The starting design is a 73-residue minibinder with four helices and a long loop between the third and fourth. Its target is an L,D-TPase catalytic domain-containing protein from Cyanobacteriota, and the sequence shown may be just one domain of that protein. All structures and outcomes described here come from computational prediction, and no binding has been measured.

Target sequence: MKLKIFFLATLLTLSITAPPNQVLAQSKTKGIQTQIQTLKKSEKRWILVDISKQTLTAWEGSNPVYAVKVSTGKKKTPTLIGAFNIQTKHRKARMRGADYDVQNVPYVMYYDGNYGIHGAYWHRSFGTPVSRGCVNVAPNHAKWLYDWATVGTPVIVQK

Starting design: MVNQEKLKKLEELFEKLDKAGEEERKKYEKEIQELLEDDEYMDALAAIPLFPPGSYMSEAMKKDYEEWKKKLR

The binder's first two helices gather around target Tyr121, with the second also hydrogen bonding to target Lys92, Gln103 and Asn104. The third helix forms salt bridges to target Arg91 and Lys92, then runs across target Pro106, Tyr107 and Pro139. The long loop reaches target Lys69, Phe126 and His141. The fourth helix lies against the target strand bearing Val65 and Tyr66 and the target helix bearing Lys143, Trp144 and Asp147. Each variant is compared with the reference, the best design up to that point, which is initially the starting design.

Met61→Leu, in the binder's fourth helix, underperforms in silico. The methionine rests against target Val65, whereas the leucine meets target Tyr66 and Trp144, and the hydrogen bond from binder Gln33 to target Tyr121 disappears. Both side chains are hydrophobic, so shape may be the issue: a flexible, unbranched chain could follow this strand better than a branched one. Methionine stays.

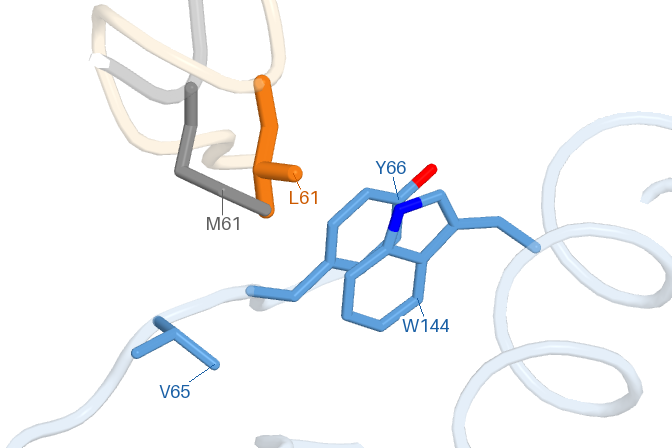
Met61→Leu with target Val65, Tyr66 and Trp144, the old binder laid onto the new pose; in the close-ups the old side chain is gray, the new one orange and the target's residues blue. Here and below, any dashes link polar atoms that lie close in one sampled model; the description keeps to bonds found in a majority of the models.

With Gln33→Pro, in the second helix, the modelled interaction gets weaker. The glutamine lies against target Gln103 and Tyr121, hydrogen bonding to the backbone of the former and to the latter. Proline keeps a backbone hydrogen bond to target Asn104 and contact with Tyr121, but loses the rest. Its ring has no polar group to offer and may also strain the helix, so the loss is plausible on both grounds. The reference is unchanged.

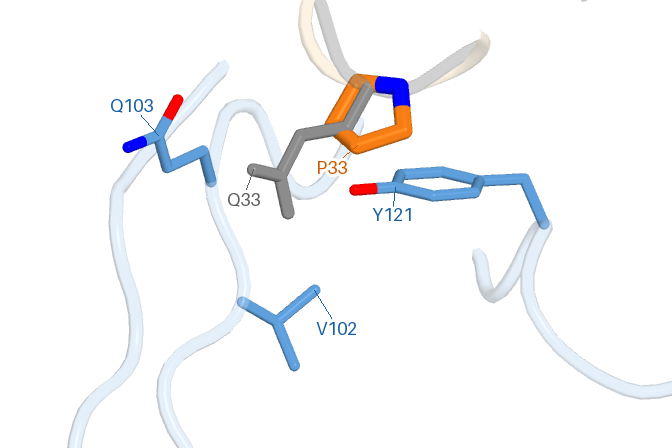
Gln33→Pro with target Val102, Gln103 and Tyr121.

Computed binding goes down with Asp38→Asn, in the turn between the second and third helices. The aspartate only grazes target Lys92, and the asparagine has no consistent contact at all. Removing a negative charge near a basic patch could matter even at a distance, although so faint a contact is thin evidence. The substitution is dropped.

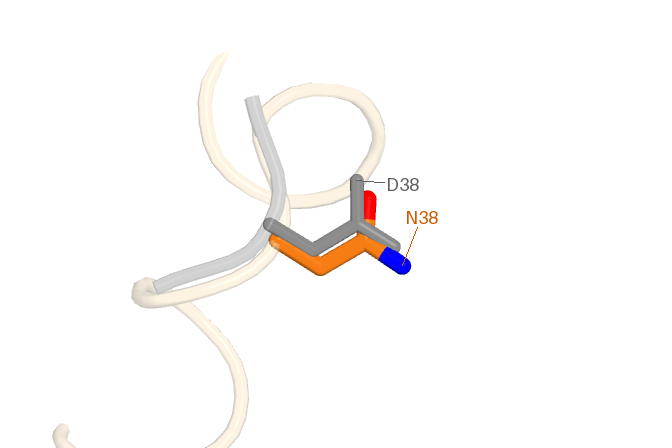
Asp38→Asn, with no target residue near enough to be drawn.

Asp43→Lys, in the third helix, outperforms the reference in silico. The aspartate's salt bridge to target Arg91 is gone, as is the contact between binder Met42 and that arginine, and the lysine merely brushes target Tyr107. These contacts do not explain the gain, but they suggest that this salt bridge is dispensable. The variant becomes the reference, and Lys43 is carried forward.

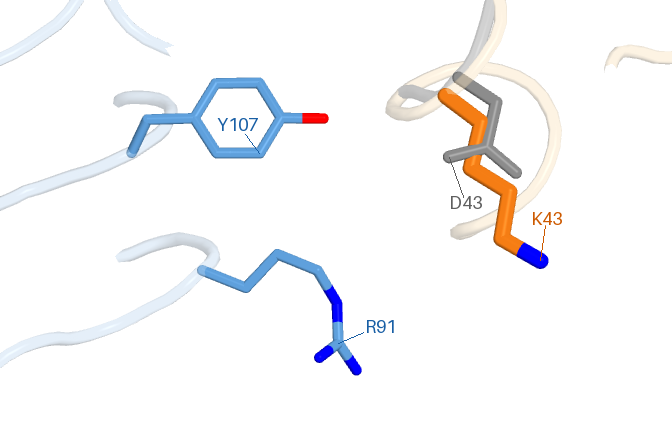
Asp43→Lys with target Arg91 and Tyr107.

The modelled interaction gets much weaker with Leu45→Ala, also in the third helix. The leucine lies against target Pro106 and Pro139, while the alanine variant cannot be placed reliably on the target. Proline rings present a nonpolar surface, and a methyl group is probably too short to cover them. Leucine is retained.

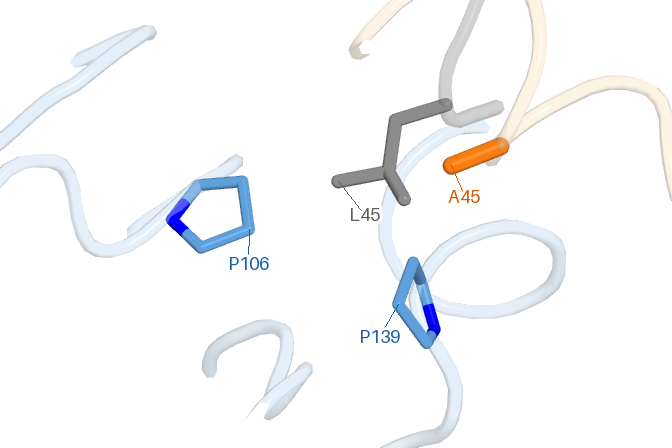
Leu45→Ala with target Pro106 and Pro139.

Met61→Gln sends computed binding sharply down. In the current reference, the methionine stretches along target Pro64, Val65, Tyr66 and Ala67. With glutamine, the prediction settles on no dependable arrangement of the complex. Glutamine has a similar length but ends in a polar amide, which seems ill suited to this largely nonpolar stretch, and it is not kept.

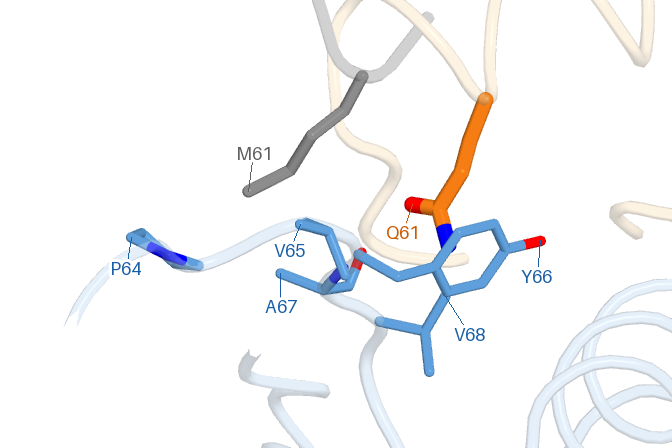
Met61→Gln, laid onto the earlier design's pose, with target Pro64, Val65, Tyr66, Ala67 and Val68.

Glu29→Asp, in the second helix, underperforms by a wide margin in silico. Both acids make only glancing contact with target Tyr121 and Trp122. The one contact lost is far along the chain, the hydrogen bond from binder Trp68 to target Asp147. Aspartate is less favorable in helices than glutamate, which may contribute, but the local contacts do not account for so large a drop. Glu29 remains.

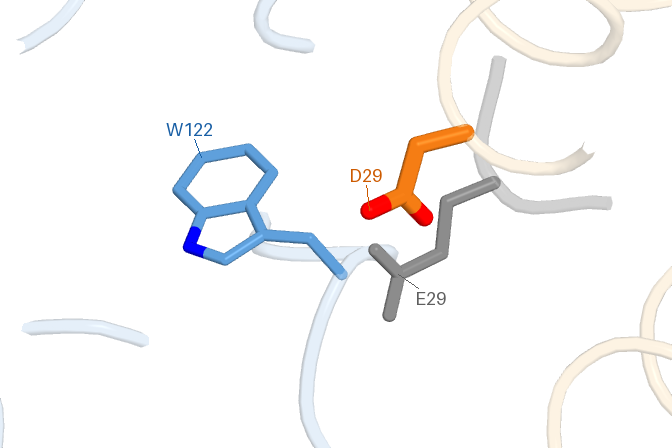
Glu29→Asp with target Trp122.

With Met61→Glu, the modelled interaction becomes far weaker. The methionine's contacts along target Pro64 to Ala67 give way to a complex whose geometry is uncertain, and the variant is set aside. A charged group would be costly to bury there. Taken with leucine and glutamine, this suggests that the position needs both nonpolar character and methionine's slender shape.

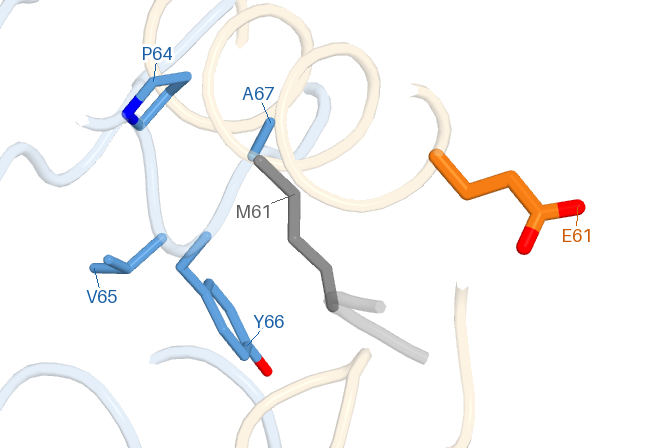
Met61→Glu, laid onto the earlier design's pose, with target Pro64, Val65, Tyr66 and Ala67.

Computed binding falls steeply for Glu37→Gln, at the end of the second helix. The glutamate hydrogen bonds to target Asn104 and makes a backbone hydrogen bond with target Lys92. Glutamine preserves only the backbone bond, and binder Phe51 also loses touch with target Phe126. As the two side chains are nearly the same size, the carboxylate itself appears to matter, perhaps as a stronger acceptor beside a basic patch. The reference stands.

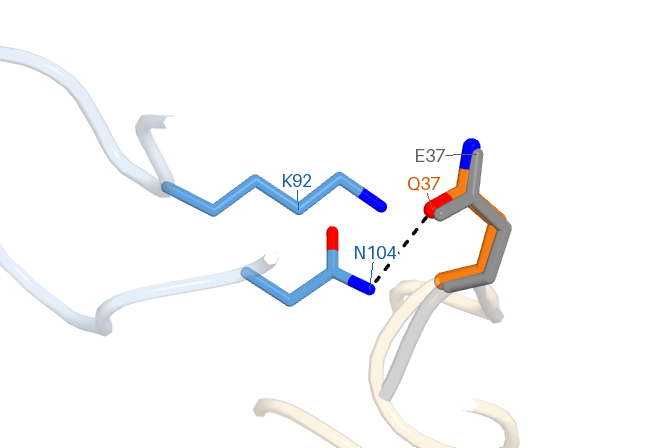
Glu37→Gln with target Lys92 and Asn104.

Met42→Phe, in the third helix, greatly underperforms in silico. Like the methionine, the phenylalanine touches target Lys92, Pro106 and Tyr107, and it adds target Arg91. However, the backbone hydrogen bond to Tyr107 is lost. So are the backbone bonds from binder Glu37 to target Lys92 and from binder Phe51 to target Asn140, along with Phe51's contact with target Phe126. The rigid ring may keep the binder from seating closely, and methionine is kept.

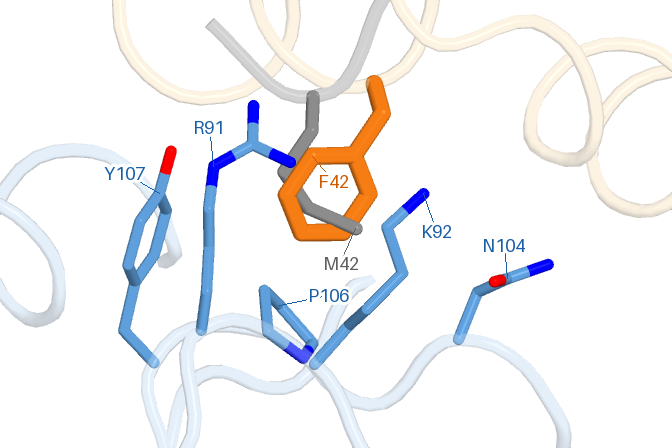
Met42→Phe with target Arg91, Lys92, Asn104, Pro106 and Tyr107.

Glu37→Thr makes the modelled interaction much weaker. Where glutamate bonds to target Lys92 and Asn104, threonine yields no trustworthy placement from which to read contacts. It is shorter, uncharged and less suited to a helix. Both replacements tried here remove the carboxylate, which supports the inference that the acid is important. Glu37 stays in the reference.

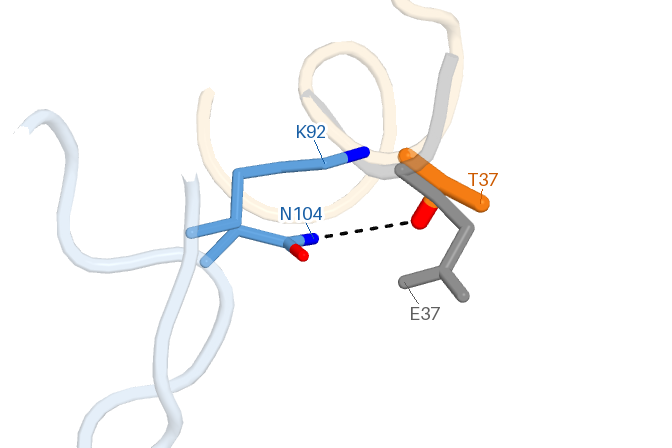
Glu37→Thr with target Lys92 and Asn104.

For Phe14→Trp, in the first helix, computed binding goes down. The phenylalanine leans on target Tyr121, and the tryptophan extends that contact to target Arg124. Binder Glu29 gains contact with target Trp122, but binder Gln33 loses its hydrogen bond to the backbone of target Gln103. The larger ring may nudge the neighboring helix out of position, at a cost the extra surface does not repay. The substitution is not adopted.

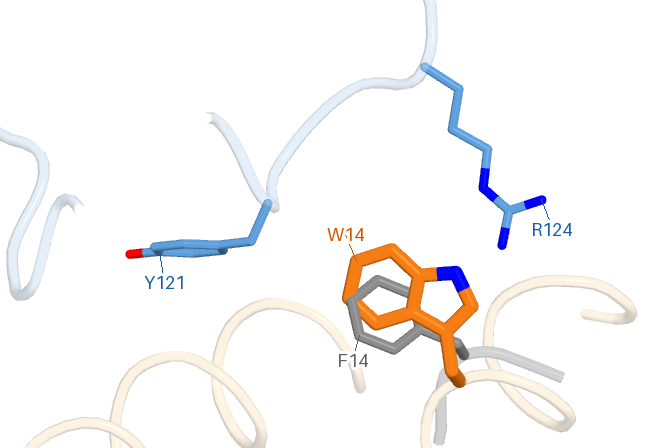
Phe14→Trp with target Tyr121 and Arg124.

The modelled interaction gets stronger with Pro49→Asp, near the start of the long loop. The proline has no persistent target contact, and the aspartate only skims target Asn140, so the larger changes lie elsewhere. Binder Leu50 takes over target Phe126 and Ala138 from binder Phe51, which also gives up its backbone hydrogen bond to Asn140. Binder Glu29 comes to rest against target Trp122. Removing the proline's constraint may let the loop settle into a better fit. This variant, with both Lys43 and Asp49, becomes the reference.

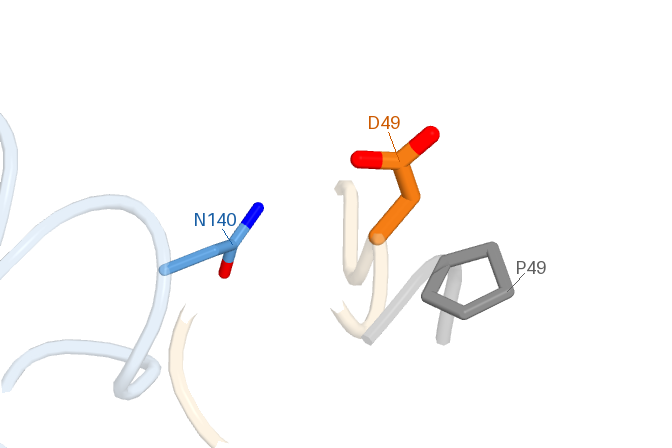
Pro49→Asp with target Asn140.

Tyr56→Phe, further along the loop, underperforms heavily in silico. The tyrosine is at the edge of contact with target Ala67, whereas the phenylalanine sits against target Thr55 and Lys69. Binder Asp49 gains a hydrogen bond to target Asn140, and binder Phe51 and Pro53 pick up target Phe126 and His141, respectively. Meanwhile, binder Leu50 leaves target Arg124, Phe126 and Ala138. The hydroxyl may help maintain the loop's shape, though no contact with the target shows this directly. Tyrosine is retained.

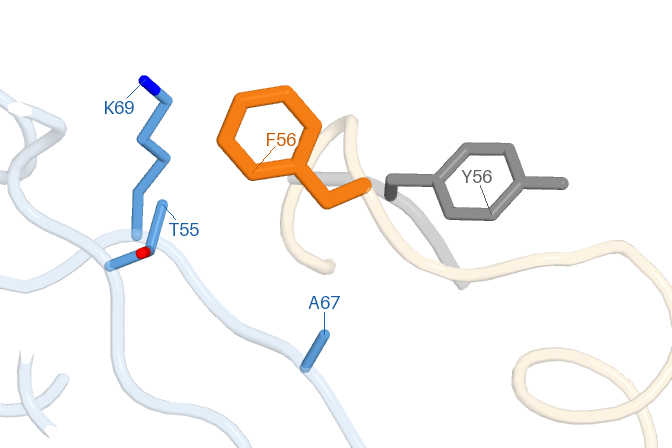
Tyr56→Phe with target Thr55, Ala67 and Lys69.

Computed binding drops a long way with Ser55→Met, in the same loop. The serine hydrogen bonds to the backbone of target Lys69, while the methionine variant has no well-defined position on the target. A small hydroxyl can approach a strand's backbone closely. Methionine cannot supply the same bond and probably needs more room than is available, so Ser55 stays.

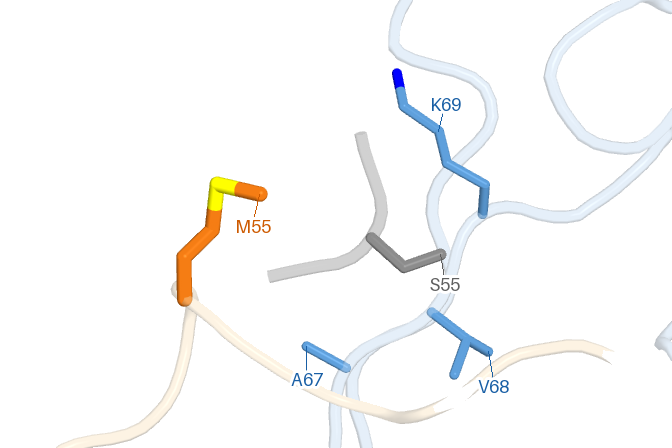
Ser55→Met, laid onto the earlier design's pose, with target Ala67, Val68 and Lys69.

Phe14→Leu leaves the modelled interaction far weaker. In this reference the phenylalanine touches both target Tyr121 and Arg124, but the leucine scarcely reaches the tyrosine. Binder Leu50 loses target Phe126 and binder Pro52 loses target Lys69, although binder Tyr65 gains target His141. Since tryptophan also falls short, the site seems to favor an aromatic ring of phenylalanine's size. The reference keeps Phe14.

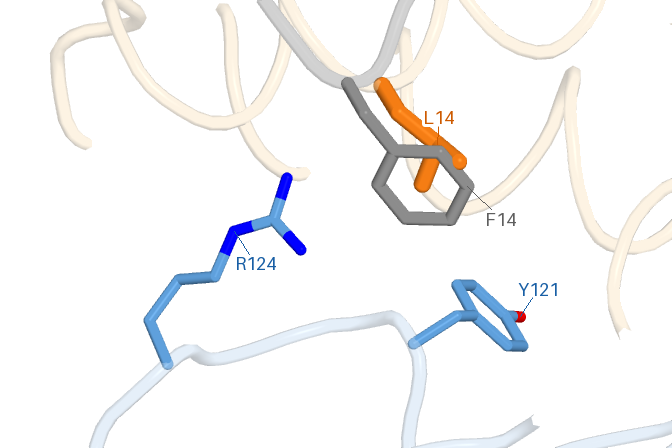
Phe14→Leu with target Tyr121 and Arg124.

Tyr65→Trp, in the fourth helix, falls far below the reference in computed binding. Binder Tyr65 lies against target Tyr66 and hydrogen bonds to target Asn140. The tryptophan keeps the Tyr66 contact, hydrogen bonds there instead, and adds target His141, while binder Tyr56 gains target Ala67. Contacts are lost between binder Glu29 and target Trp122, binder Ala46 and target Tyr107, and binder Leu50 and target Phe126. Accommodating the bulkier ring may shift the binder as a whole. The variant is discarded.

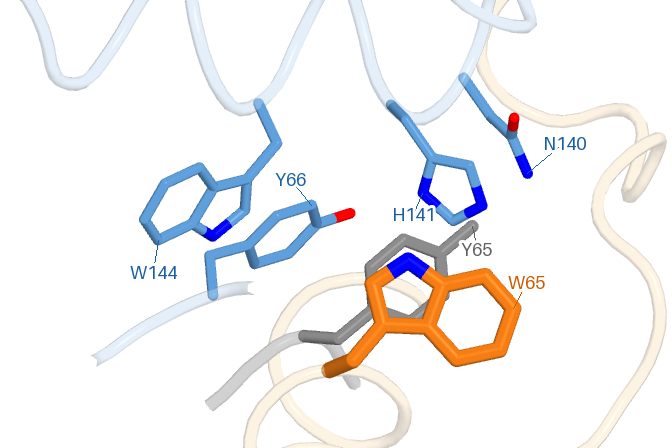
Tyr65→Trp with target Tyr66, Asn140, His141 and Trp144.

With Asp18→Val, in the first helix, computed binding goes down. The aspartate lies against target Arg124 and forms a salt bridge with it, whereas the valine hardly reaches it. Binder Phe51 moves onto target Arg124, Phe126 and Ala138, binder Leu50 leaves the first two, and binder Ala46 loses target Tyr107. The missing charge pair is the simplest explanation, suggesting that this salt bridge is worth more than the one given up at binder position 43. Asp18 remains.

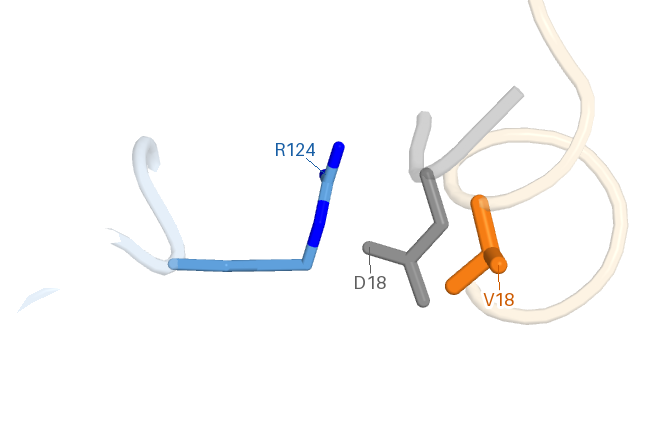
Asp18→Val with target Arg124.

Leu36→Trp, in the second helix, underperforms badly in silico. Both residues touch target Asn104 and Tyr121 and make a backbone hydrogen bond with target Lys92, and the tryptophan adds a bond to the Asn104 backbone. Binder Phe51 also gains target Arg124 and Phe126. Nearby, though, binder Gln33 loses its bond to the backbone of target Gln103, binder Glu37 exchanges its backbone bond to Lys92 for a salt bridge, and binder Asp39 loses its own salt bridge to that lysine. The large ring probably disturbs this polar network, and leucine is kept.

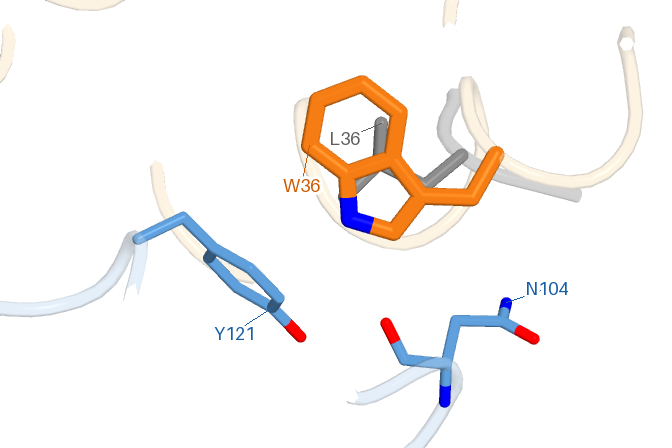
Leu36→Trp with target Asn104 and Tyr121.

The best design overall carries Asp43→Lys and Pro49→Asp. It far outperforms the starting design in silico, and its interface is predicted with confidence.

Final design: MVNQEKLKKLEELFEKLDKAGEEERKKYEKEIQELLEDDEYMKALAAIDLFPPGSYMSEAMKKDYEEWKKKLR

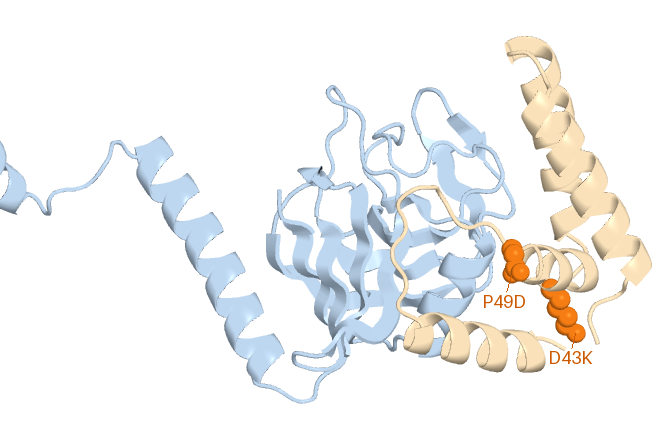
The whole final complex, with the target in pale blue, the binder in pale orange and the side chains that differ from the start as orange spheres.

The predictions favor nonpolar side chains of closely matched size at the main points of contact. On the binder, that means phenylalanine at 14 and leucine at 36 against target Tyr121, flexible methionine at 42 and leucine at 45 around target Pro106, and methionine at 61 along the target's Pro64 to Tyr66 stretch. Binder Leu50 against target Phe126 also looks useful, since several weaker variants lose that contact. Binder Trp68 reaches target Lys143, Trp144 and Asp147, though neither it nor Leu50 is tested directly.

Among polar contacts, the predictions favor binder Asp18 against target Arg124, binder Gln33 at the backbone of target Gln103, binder Glu37 at target Asn104, binder Ser55 at the backbone of target Lys69, and binder Tyr65 at target Asn140. Binder Asp39 pairs with target Arg91 and Lys92 in the final model. At the margins of the binder's interface, Lys43 and Asp49 are preferred despite making little contact, and Glu29, Asp38 and Tyr56 fare better than their close chemical relatives.

The substitutions the predictions disfavor are larger aromatic groups at binder positions 14, 36, 42 and 65, smaller side chains at 14 and 45, polar or branched ones at 61, proline at 33, bulk at 55, and removal of the acids at 18, 37 and 38. Across these variants, a new local contact often comes with lost contacts elsewhere, so the modelled interaction appears to depend most on preserving the fit of the whole interface.